Student: The target is a DUF6878 family protein from Roseobacteraceae: MTSERHQRQPKGEVKATGTTEVIIPKAPDWAKINARWEAEREKTRERLRVVRAELLAALRALGVQEIEGQYDGYADSGNVQGIAVTPVGVTLGGLENRLEDFIWGMAHDLHPGFEINDGGEGALIWNVVEDRIDVAHAELYTARNEYSHEDI

The starting design is a 70-residue minibinder: SYPPPILDLVEQLNRLRRDIESGEATSESISRVAAIMRRVLSRNSDKEESEELRNAFLYLRSQFLEEKRQ

Computed backbone of the complex, before any changes:
């Protein structure tokens, strides 16, 4: 498999021996690039819709009126730091991991790649009674103070 | 399921593209996306996909440099 790949010409390209055009970047087919990944994103959204319906029914059966999940994303990874439940004292009965995965999935679908750059954080609030989800999200950035010193 | 890192790179390329078209891109913007691309593609086993996205970045960089000369 690893033999002579560097010697193999790409199909459909004319090989020139140092006297004609150099390969330059072609204008990307943005529609093709985006369509490929839109299909993957839609699969994620469909899964989230199914999980949302299942979690909603389970939360209502437990008597949950509202949840709030805090999340952050840094260094190419994400974390849900905890889930606050209203009313106080209602237990989630083992739903914690599914809720954390759901909260992360929702935040990441809204802001793909926020954990790759300078990071981001936010909160998801789910009004279980009305089935309304609100997300407050912040993308972070690194600011610099610049100094210079001449003739030291 | 967790979206693949390539989707994150595609979003960054689209953002860079818009910034170049609006005149808001900077050399720092280019360097940032280049670093992201290197990290994401170093883990990507699909060579054809990697070449496609690398070409997209190089194209955007050439557009940025051309506008800088004007």
């Amino acid at each position: 498999m690893t033999s002579e790949r560097h010697q193999r010409q790409p199909k459909g390209e004319v090989k020139a021996t140092g006297t004609t055009e150099v390969i330059i970047p072609k204008a990307p087919d943005w529609a093709k690039i985006n369509a490929r990944w839109e299909a993957e994103r839609e699969k994620t959204r469909e899964r989230l819709r199914v999980v949302r319906a299942e979690l909603l029914a389970a939360l209502r059966a437990l008597g949950v009126q509202e949840i709030e999940g805090q999340y952050d994303g840094y260094a190419d990874s994400g974390n849900v730091q905890g889930i606050a439940v209203t009313p106080v004292g209602v237990t989630l009965g083992g739903l914690e991991n599914r809720l954390e995965d759901f909260i992360w999935g929702m935040a990441h679908d809204l802001h793909p790649g926020f954990e790759i750059n300078d990071g981001g954080e936010g909160a998801l609030i789910w009004n279980v009674v009305e089935d309304r989800i609100d997300v407050a999200h912040a993308e972070l950035y690194t600011a610099r103070n610049e100094y210079s010193h001449e003739d030291i | 399921s967790y979206p693949p890192p390539i989707l994150d790179l595609v979003e960054q390329l689209n953002r860079l593209r818009r910034d170049i078209e609006s005149g808001e891109a900077t050399s720092e913007s280019i360097s940032r996306v280049a670093a992201i691309m290197r990290r994401v593609l170093s883990r990507n086993s699909d060579k054809e996909e990697s070449e496609e996205l690398r070409n997209a970045f190089l194209y955007l960089r050439s557009q940025f440099l051309e506008e800088k000369r004007q």

Where does it sit?

Tutor: Its first helix lies along target W30, I33 and W37 and reaches H108 and the loop around G113. Its second helix meets target D76 and I116, while its third covers target P25 to I33. All structures and binding effects here are computed predictions, not experimental findings.

Student: What does the binder swap P3Q do? The proline rests against target H108.

Tutor: The prediction is essentially unchanged. Glutamine only grazes target T44 and H108, suggesting that the proline's contact matters little.

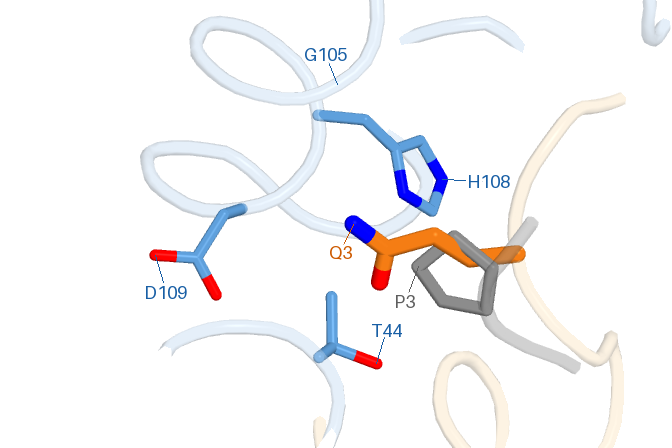
P3Q near target T44 and H108, with the old side chain gray, the new one orange and target residues blue. Dashes in these pictures mark polar contacts in a single prediction; some don't hold up in repeat predictions, and the text doesn't count them.

Student: And I6E/N14T/R15N/Y59V? Binder I6 has no steady partner, N14 hydrogen-bonds to target N34, R15 pairs with target E139, and Y59 lies along target P25 to P28.

Tutor: This variant scores far below the start, and its placement is too uncertain to read contacts. Valine probably cannot replace the tyrosine's broad surface, but any of the swaps could be responsible.

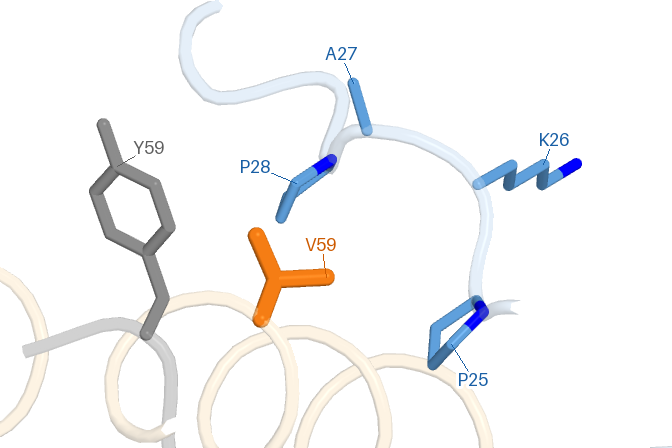
Y59V beside target P25, K26, A27 and P28.

Student: What about P4E/D8S/I36F/E49Y? P4 has no lasting contact. D8 hydrogen-bonds to target H108 and the G113 backbone, close to E115. Binder I36 touches target I116, and E49 forms a salt bridge with target R36.

Tutor: The predicted effect is strongly positive, making this the best design so far. S8 keeps those hydrogen bonds and adds one to target E115, plausibly relieving repulsion between acids. Binder F36 covers target D76 and I116, Y49 leans on target R36, and E4 brushes target H108. No swap can take sole credit.

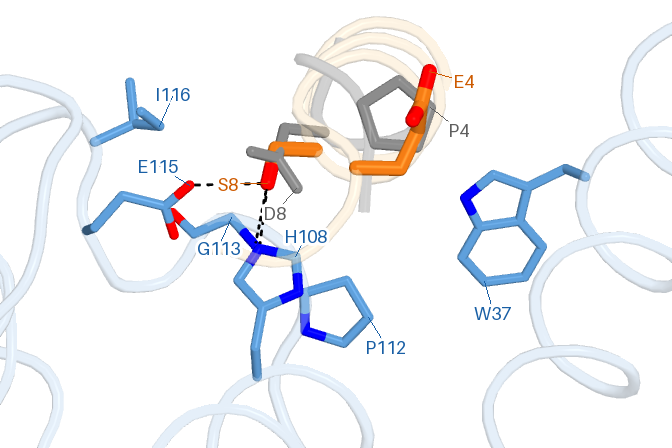
D8S and P4E near target H108, G113 and E115.

Student: From there, Y2H/P3L/L7Y/Y49R? Y2 skims target W104, P3 is now free, L7 nestles among target W37, E40 and R41, and Y49 meets target R36.

Tutor: It comes out behind in the prediction. Y7 adds hydrogen bonds to target E40 and T44, while H2 and L3 find no partner. R49 puts positive charge beside target R36, and binder D46 loses its salt bridge there, so repulsion may contribute.

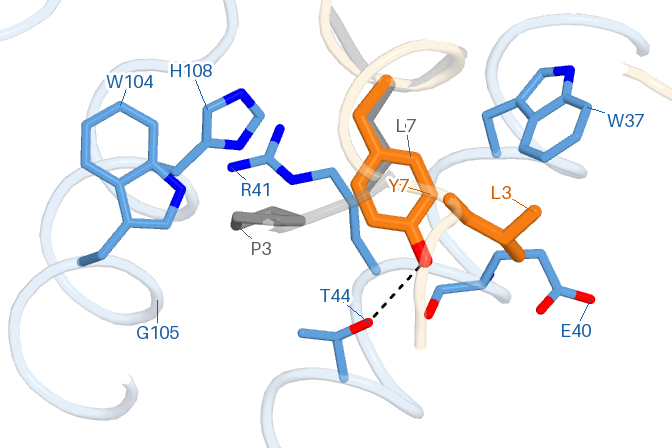
L7Y and P3L near target W37, E40, T44 and W104.

Student: L58 touches target P25. How does L58A fare?

Tutor: It scores about level and is not kept. Alanine still reaches target P25, so the longer side chain seems dispensable.

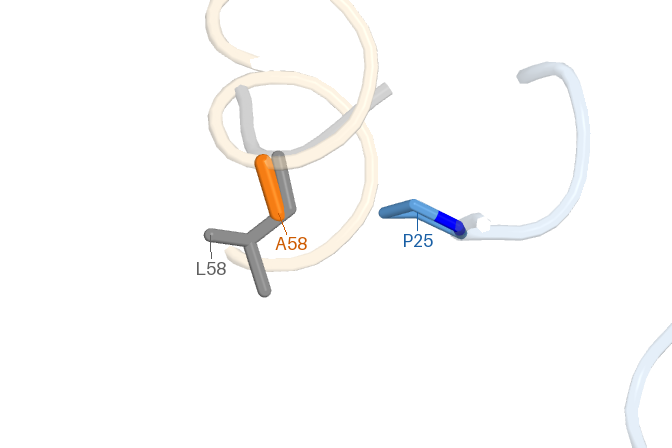
L58A beside target P25.

Student: And Q12L? The glutamine contacts target I116 and hydrogen-bonds to N117.

Tutor: The predicted effect is neutral. Leucine keeps the target I116 contact without the hydrogen bond, which apparently contributes little.

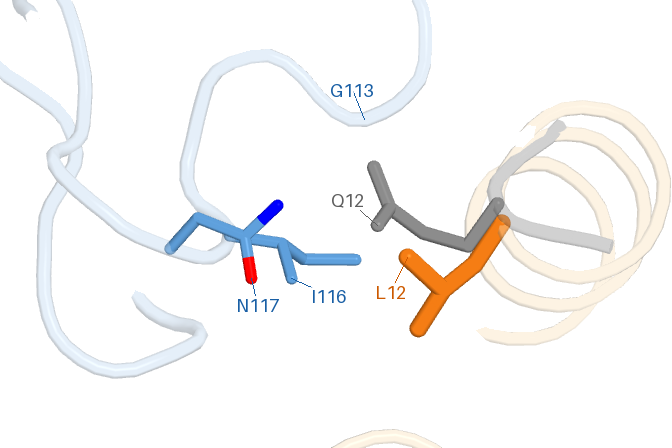
Q12L near target I116 and N117.

Student: E11 lies against target P112. What happens with E11T?

Tutor: The prediction hardly moves, so glutamate stays. Threonine retains target P112 and hydrogen-bonds to W37, without evident benefit.

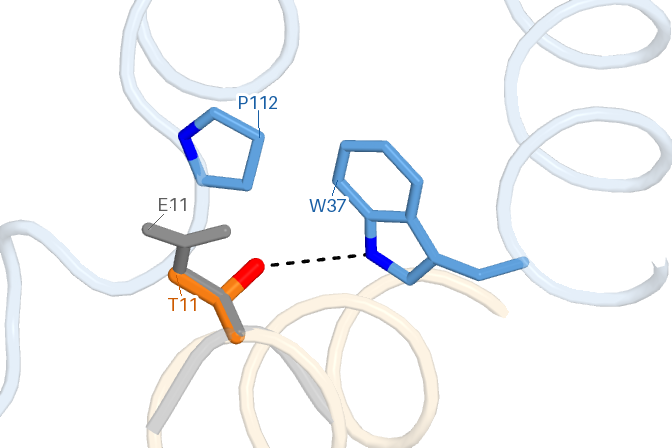
E11T near target W37 and P112.

Student: And E11V, replacing that same glutamate beside target P112?

Tutor: It is predicted to improve binding and becomes the best design so far. Valine fits against both target W37 and P112, although binder Q12 and R15 lose their links to target N117 and E139. Since similarly shaped threonine brings no gain, these rings probably prefer a nonpolar neighbor.

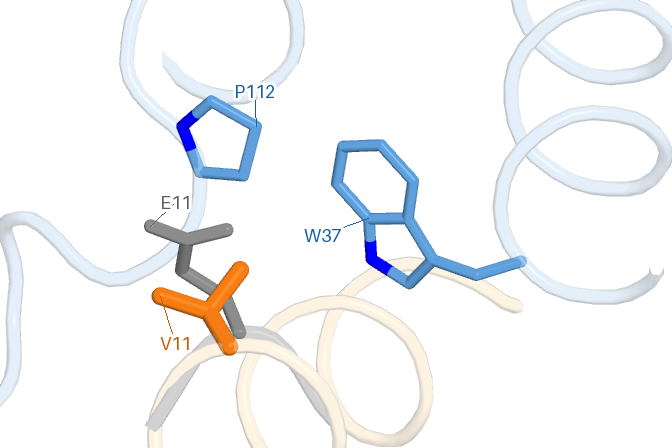
E11V near target W37 and P112.

Student: What does P3Q do in this design, where the proline grazes target T44 and R47?

Tutor: Again it scores about the same and is dropped. Glutamine makes no lasting contact, consistent with a peripheral position.

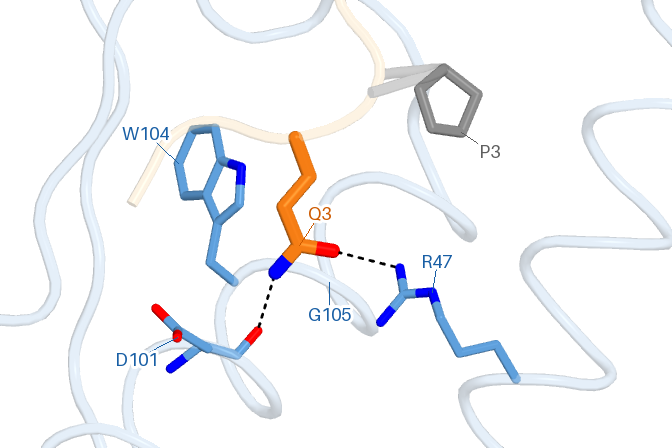
P3Q near target R47 and W104, with the old binder laid onto the new pose.

Student: How about E4K/S8D/L58Q/L60V? E4 now pairs with target R47 and touches H108. S8 bonds to target H108, G113 and E115, while L58 and L60 meet target P25 and W30, respectively.

Tutor: The predicted effect is strongly negative. Q58 and V60 keep their partners, but K4 gives up the salt bridge and only brushes target E40, and D8 brings an acid back beside target E115. Both charge changes are plausible causes, though neither is isolated.

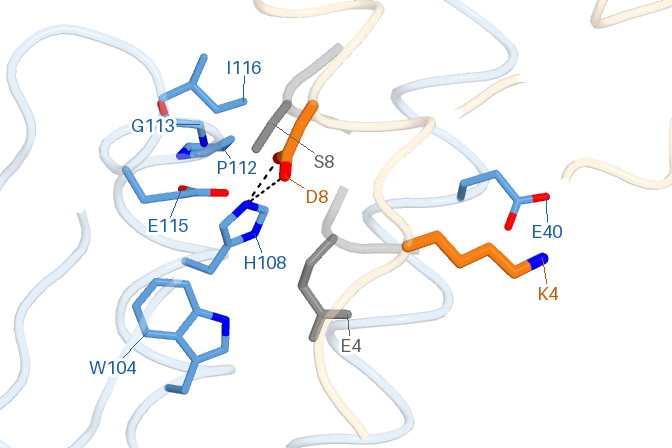
S8D and E4K near target E40, H108 and E115.

Student: And S8Q alone, at the serine bonded to target H108, G113 and E115?

Tutor: It falls far behind in the prediction. Glutamine keeps the target G113 backbone bond and touches I116, but loses the bonds to H108 and E115. It is probably too long for this polar niche.

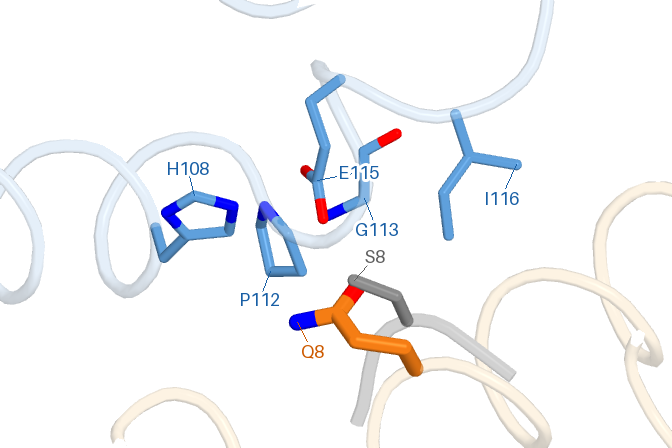
S8Q among target H108, G113, E115 and I116.

Student: E52 lies against target K32 and I33. What of E52I?

Tutor: There is no clear predicted change. Isoleucine holds target I33 but not K32, so that lysine contact appears optional.

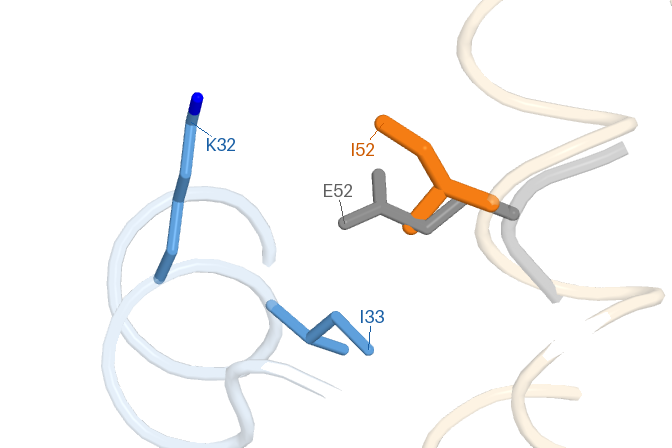
E52I beside target K32 and I33.

Student: What does S8N do to the serine's network with target H108, G113 and E115?

Tutor: It is predicted to impair binding. Asparagine bonds to target H108 and E115 and touches I116, but misses the G113 backbone. Each amide preserves only part of the network, suggesting that serine's small hydroxyl has the geometry to complete it.

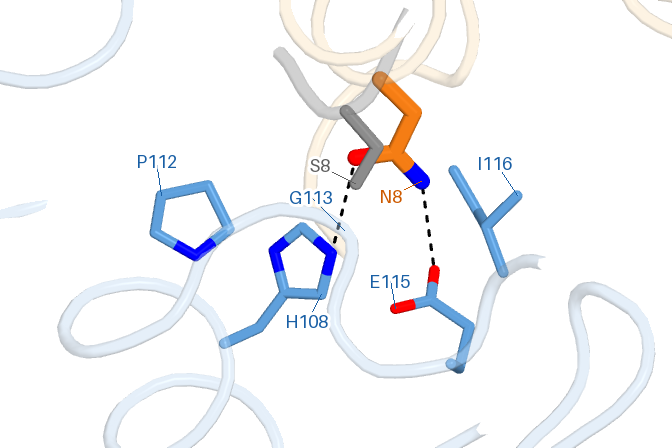
S8N among target H108, G113, E115 and I116.

Student: And E4V/R32Q/E52V/L53F? E4 meets target R47 and H108, and binder R32 skims target N117. E52 touches target K32 and I33, and L53 also touches I33.

Tutor: This variant scores below the best design so far. The binder shifts, taking V4 to target D76 and E115, and S8 loses its bond to target G113. Q32 has no partner, V52 retains target I33, and F53 just grazes it. The displaced first helix may explain the loss, but which swap moves it is unclear.

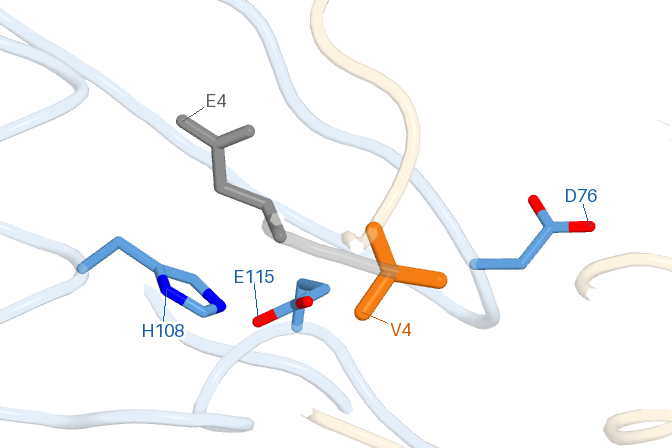
E4V near target D76, H108 and E115, with the old binder laid onto the new pose.

Student: Q12 now touches only target I116. What about Q12A?

Tutor: It comes out ahead in the prediction and is carried forward. Alanine scarcely reaches target I116, while binder P3 and E4 gain contacts with target T44 and W104, respectively. Bulkier leucine earlier gave no gain, so a small, helix-favoring residue may let the helix settle better.

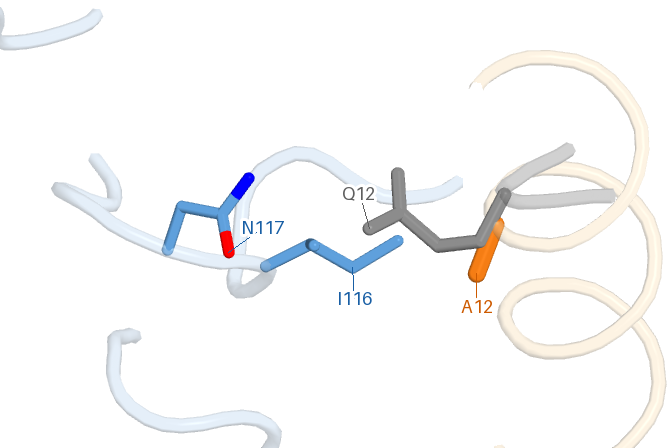
Q12A near target I116 and N117.

Student: How does R17Y/F36H/A56M/Y59A do? R17 touches target W30, binder F36 covers target D76, A56 sits against target P28 and W30, and Y59 spans target P25 to P28.

Tutor: It scores far below the best design so far, with no reliable placement. Methionine could crowd alanine's spot, and removing the tyrosine could uncover the target's proline-rich stretch. The earlier variant without Y59 also lost its placement, but both include other swaps.

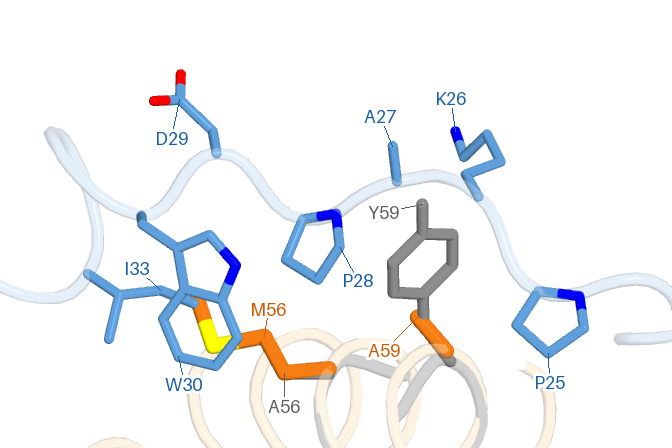
Y59A and A56M near target P25 to W30, with the variant laid onto the earlier design's pose.

Student: And R17K alone, at the arginine against target W30?

Tutor: The prediction stays level, and arginine remains. Lysine also lies against target W30, so either long, positive side chain seems suitable.

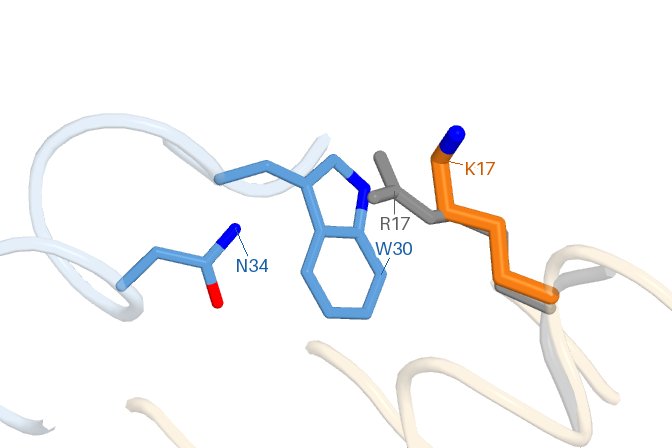
R17K near target W30 and N34.

Student: V11 now contacts target W37, P112 and G113. What does V11M do?

Tutor: The predicted effect is negative. Methionine retains target W37 and P112 but loses G113, and binder P3 leaves target T44. Being nonpolar seems insufficient here: compact shape probably matters too.

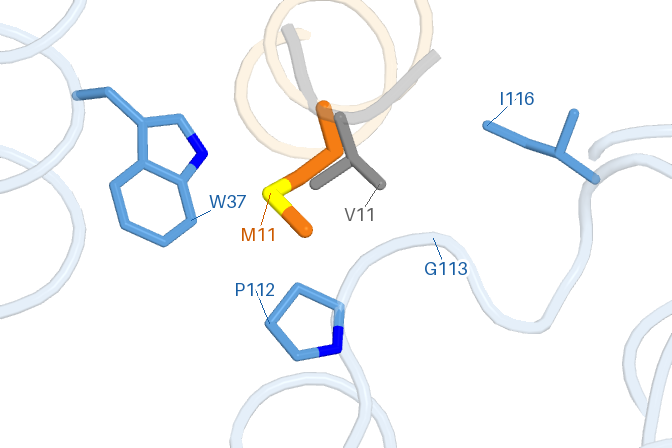
V11M among target W37, P112 and G113.

Student: L53 touches target I33. And L53I?

Tutor: It scores about the same and is not adopted. Isoleucine loses the contact, but binder Y49 takes up target I33 and E48 pairs with target K32, perhaps compensating.

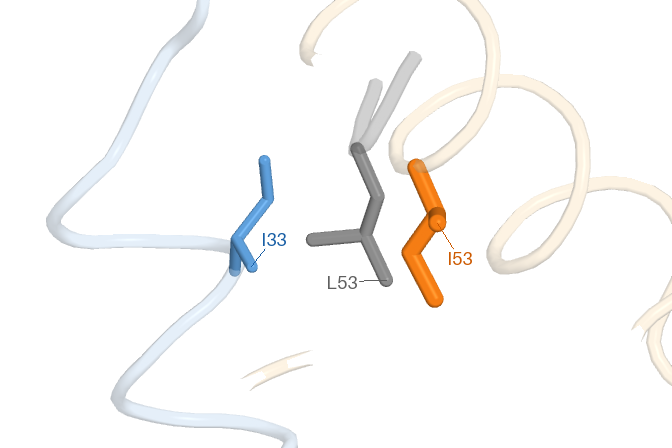
L53I beside target I33.

Student: Which design is best overall?

Tutor: The one carrying P4E/D8S/E11V/Q12A/I36F/E49Y, which scores far above the start and has a confidently predicted interface: SYPEPILSLVVALNRLRRDIESGEATSESISRVAAFMRRVLSRNSDKEYSEELRNAFLYLRSQFLEEKRQ

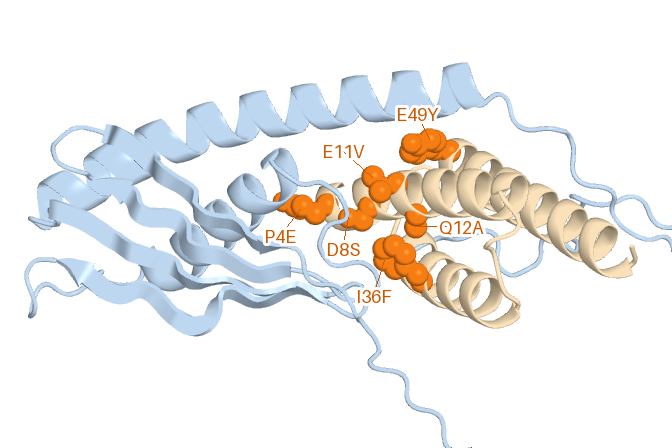
The final complex, with the target pale blue, the binder pale orange and side chains differing from the start as orange spheres.

Student: So what does this target want from a binder?

Tutor: The clearest preferences lie in the first helix. The predictions favor serine at binder position 8, bonded to target H108, G113 and E115, compact nonpolar valine at 11 against target W37 and P112, and small alanine at 12.

Around these, the modelled interface uses binder L7 and V10 on target W37, L13, R17 and L60 on target W30, A56 against target P28, and Y59 along target P25 to P28. Binder E4, F36 and Y49 belong to the favored design, though their separate contributions are unknown. Positions 3, 52, 53 and 58 tolerate the single swaps tried.

The predictions argue against amides at binder position 8 and methionine at 11. More tentatively, because the evidence comes from combined swaps, they favor avoiding an acid beside target E115, positive charge beside target R36, and the loss of binder E4 or Y59.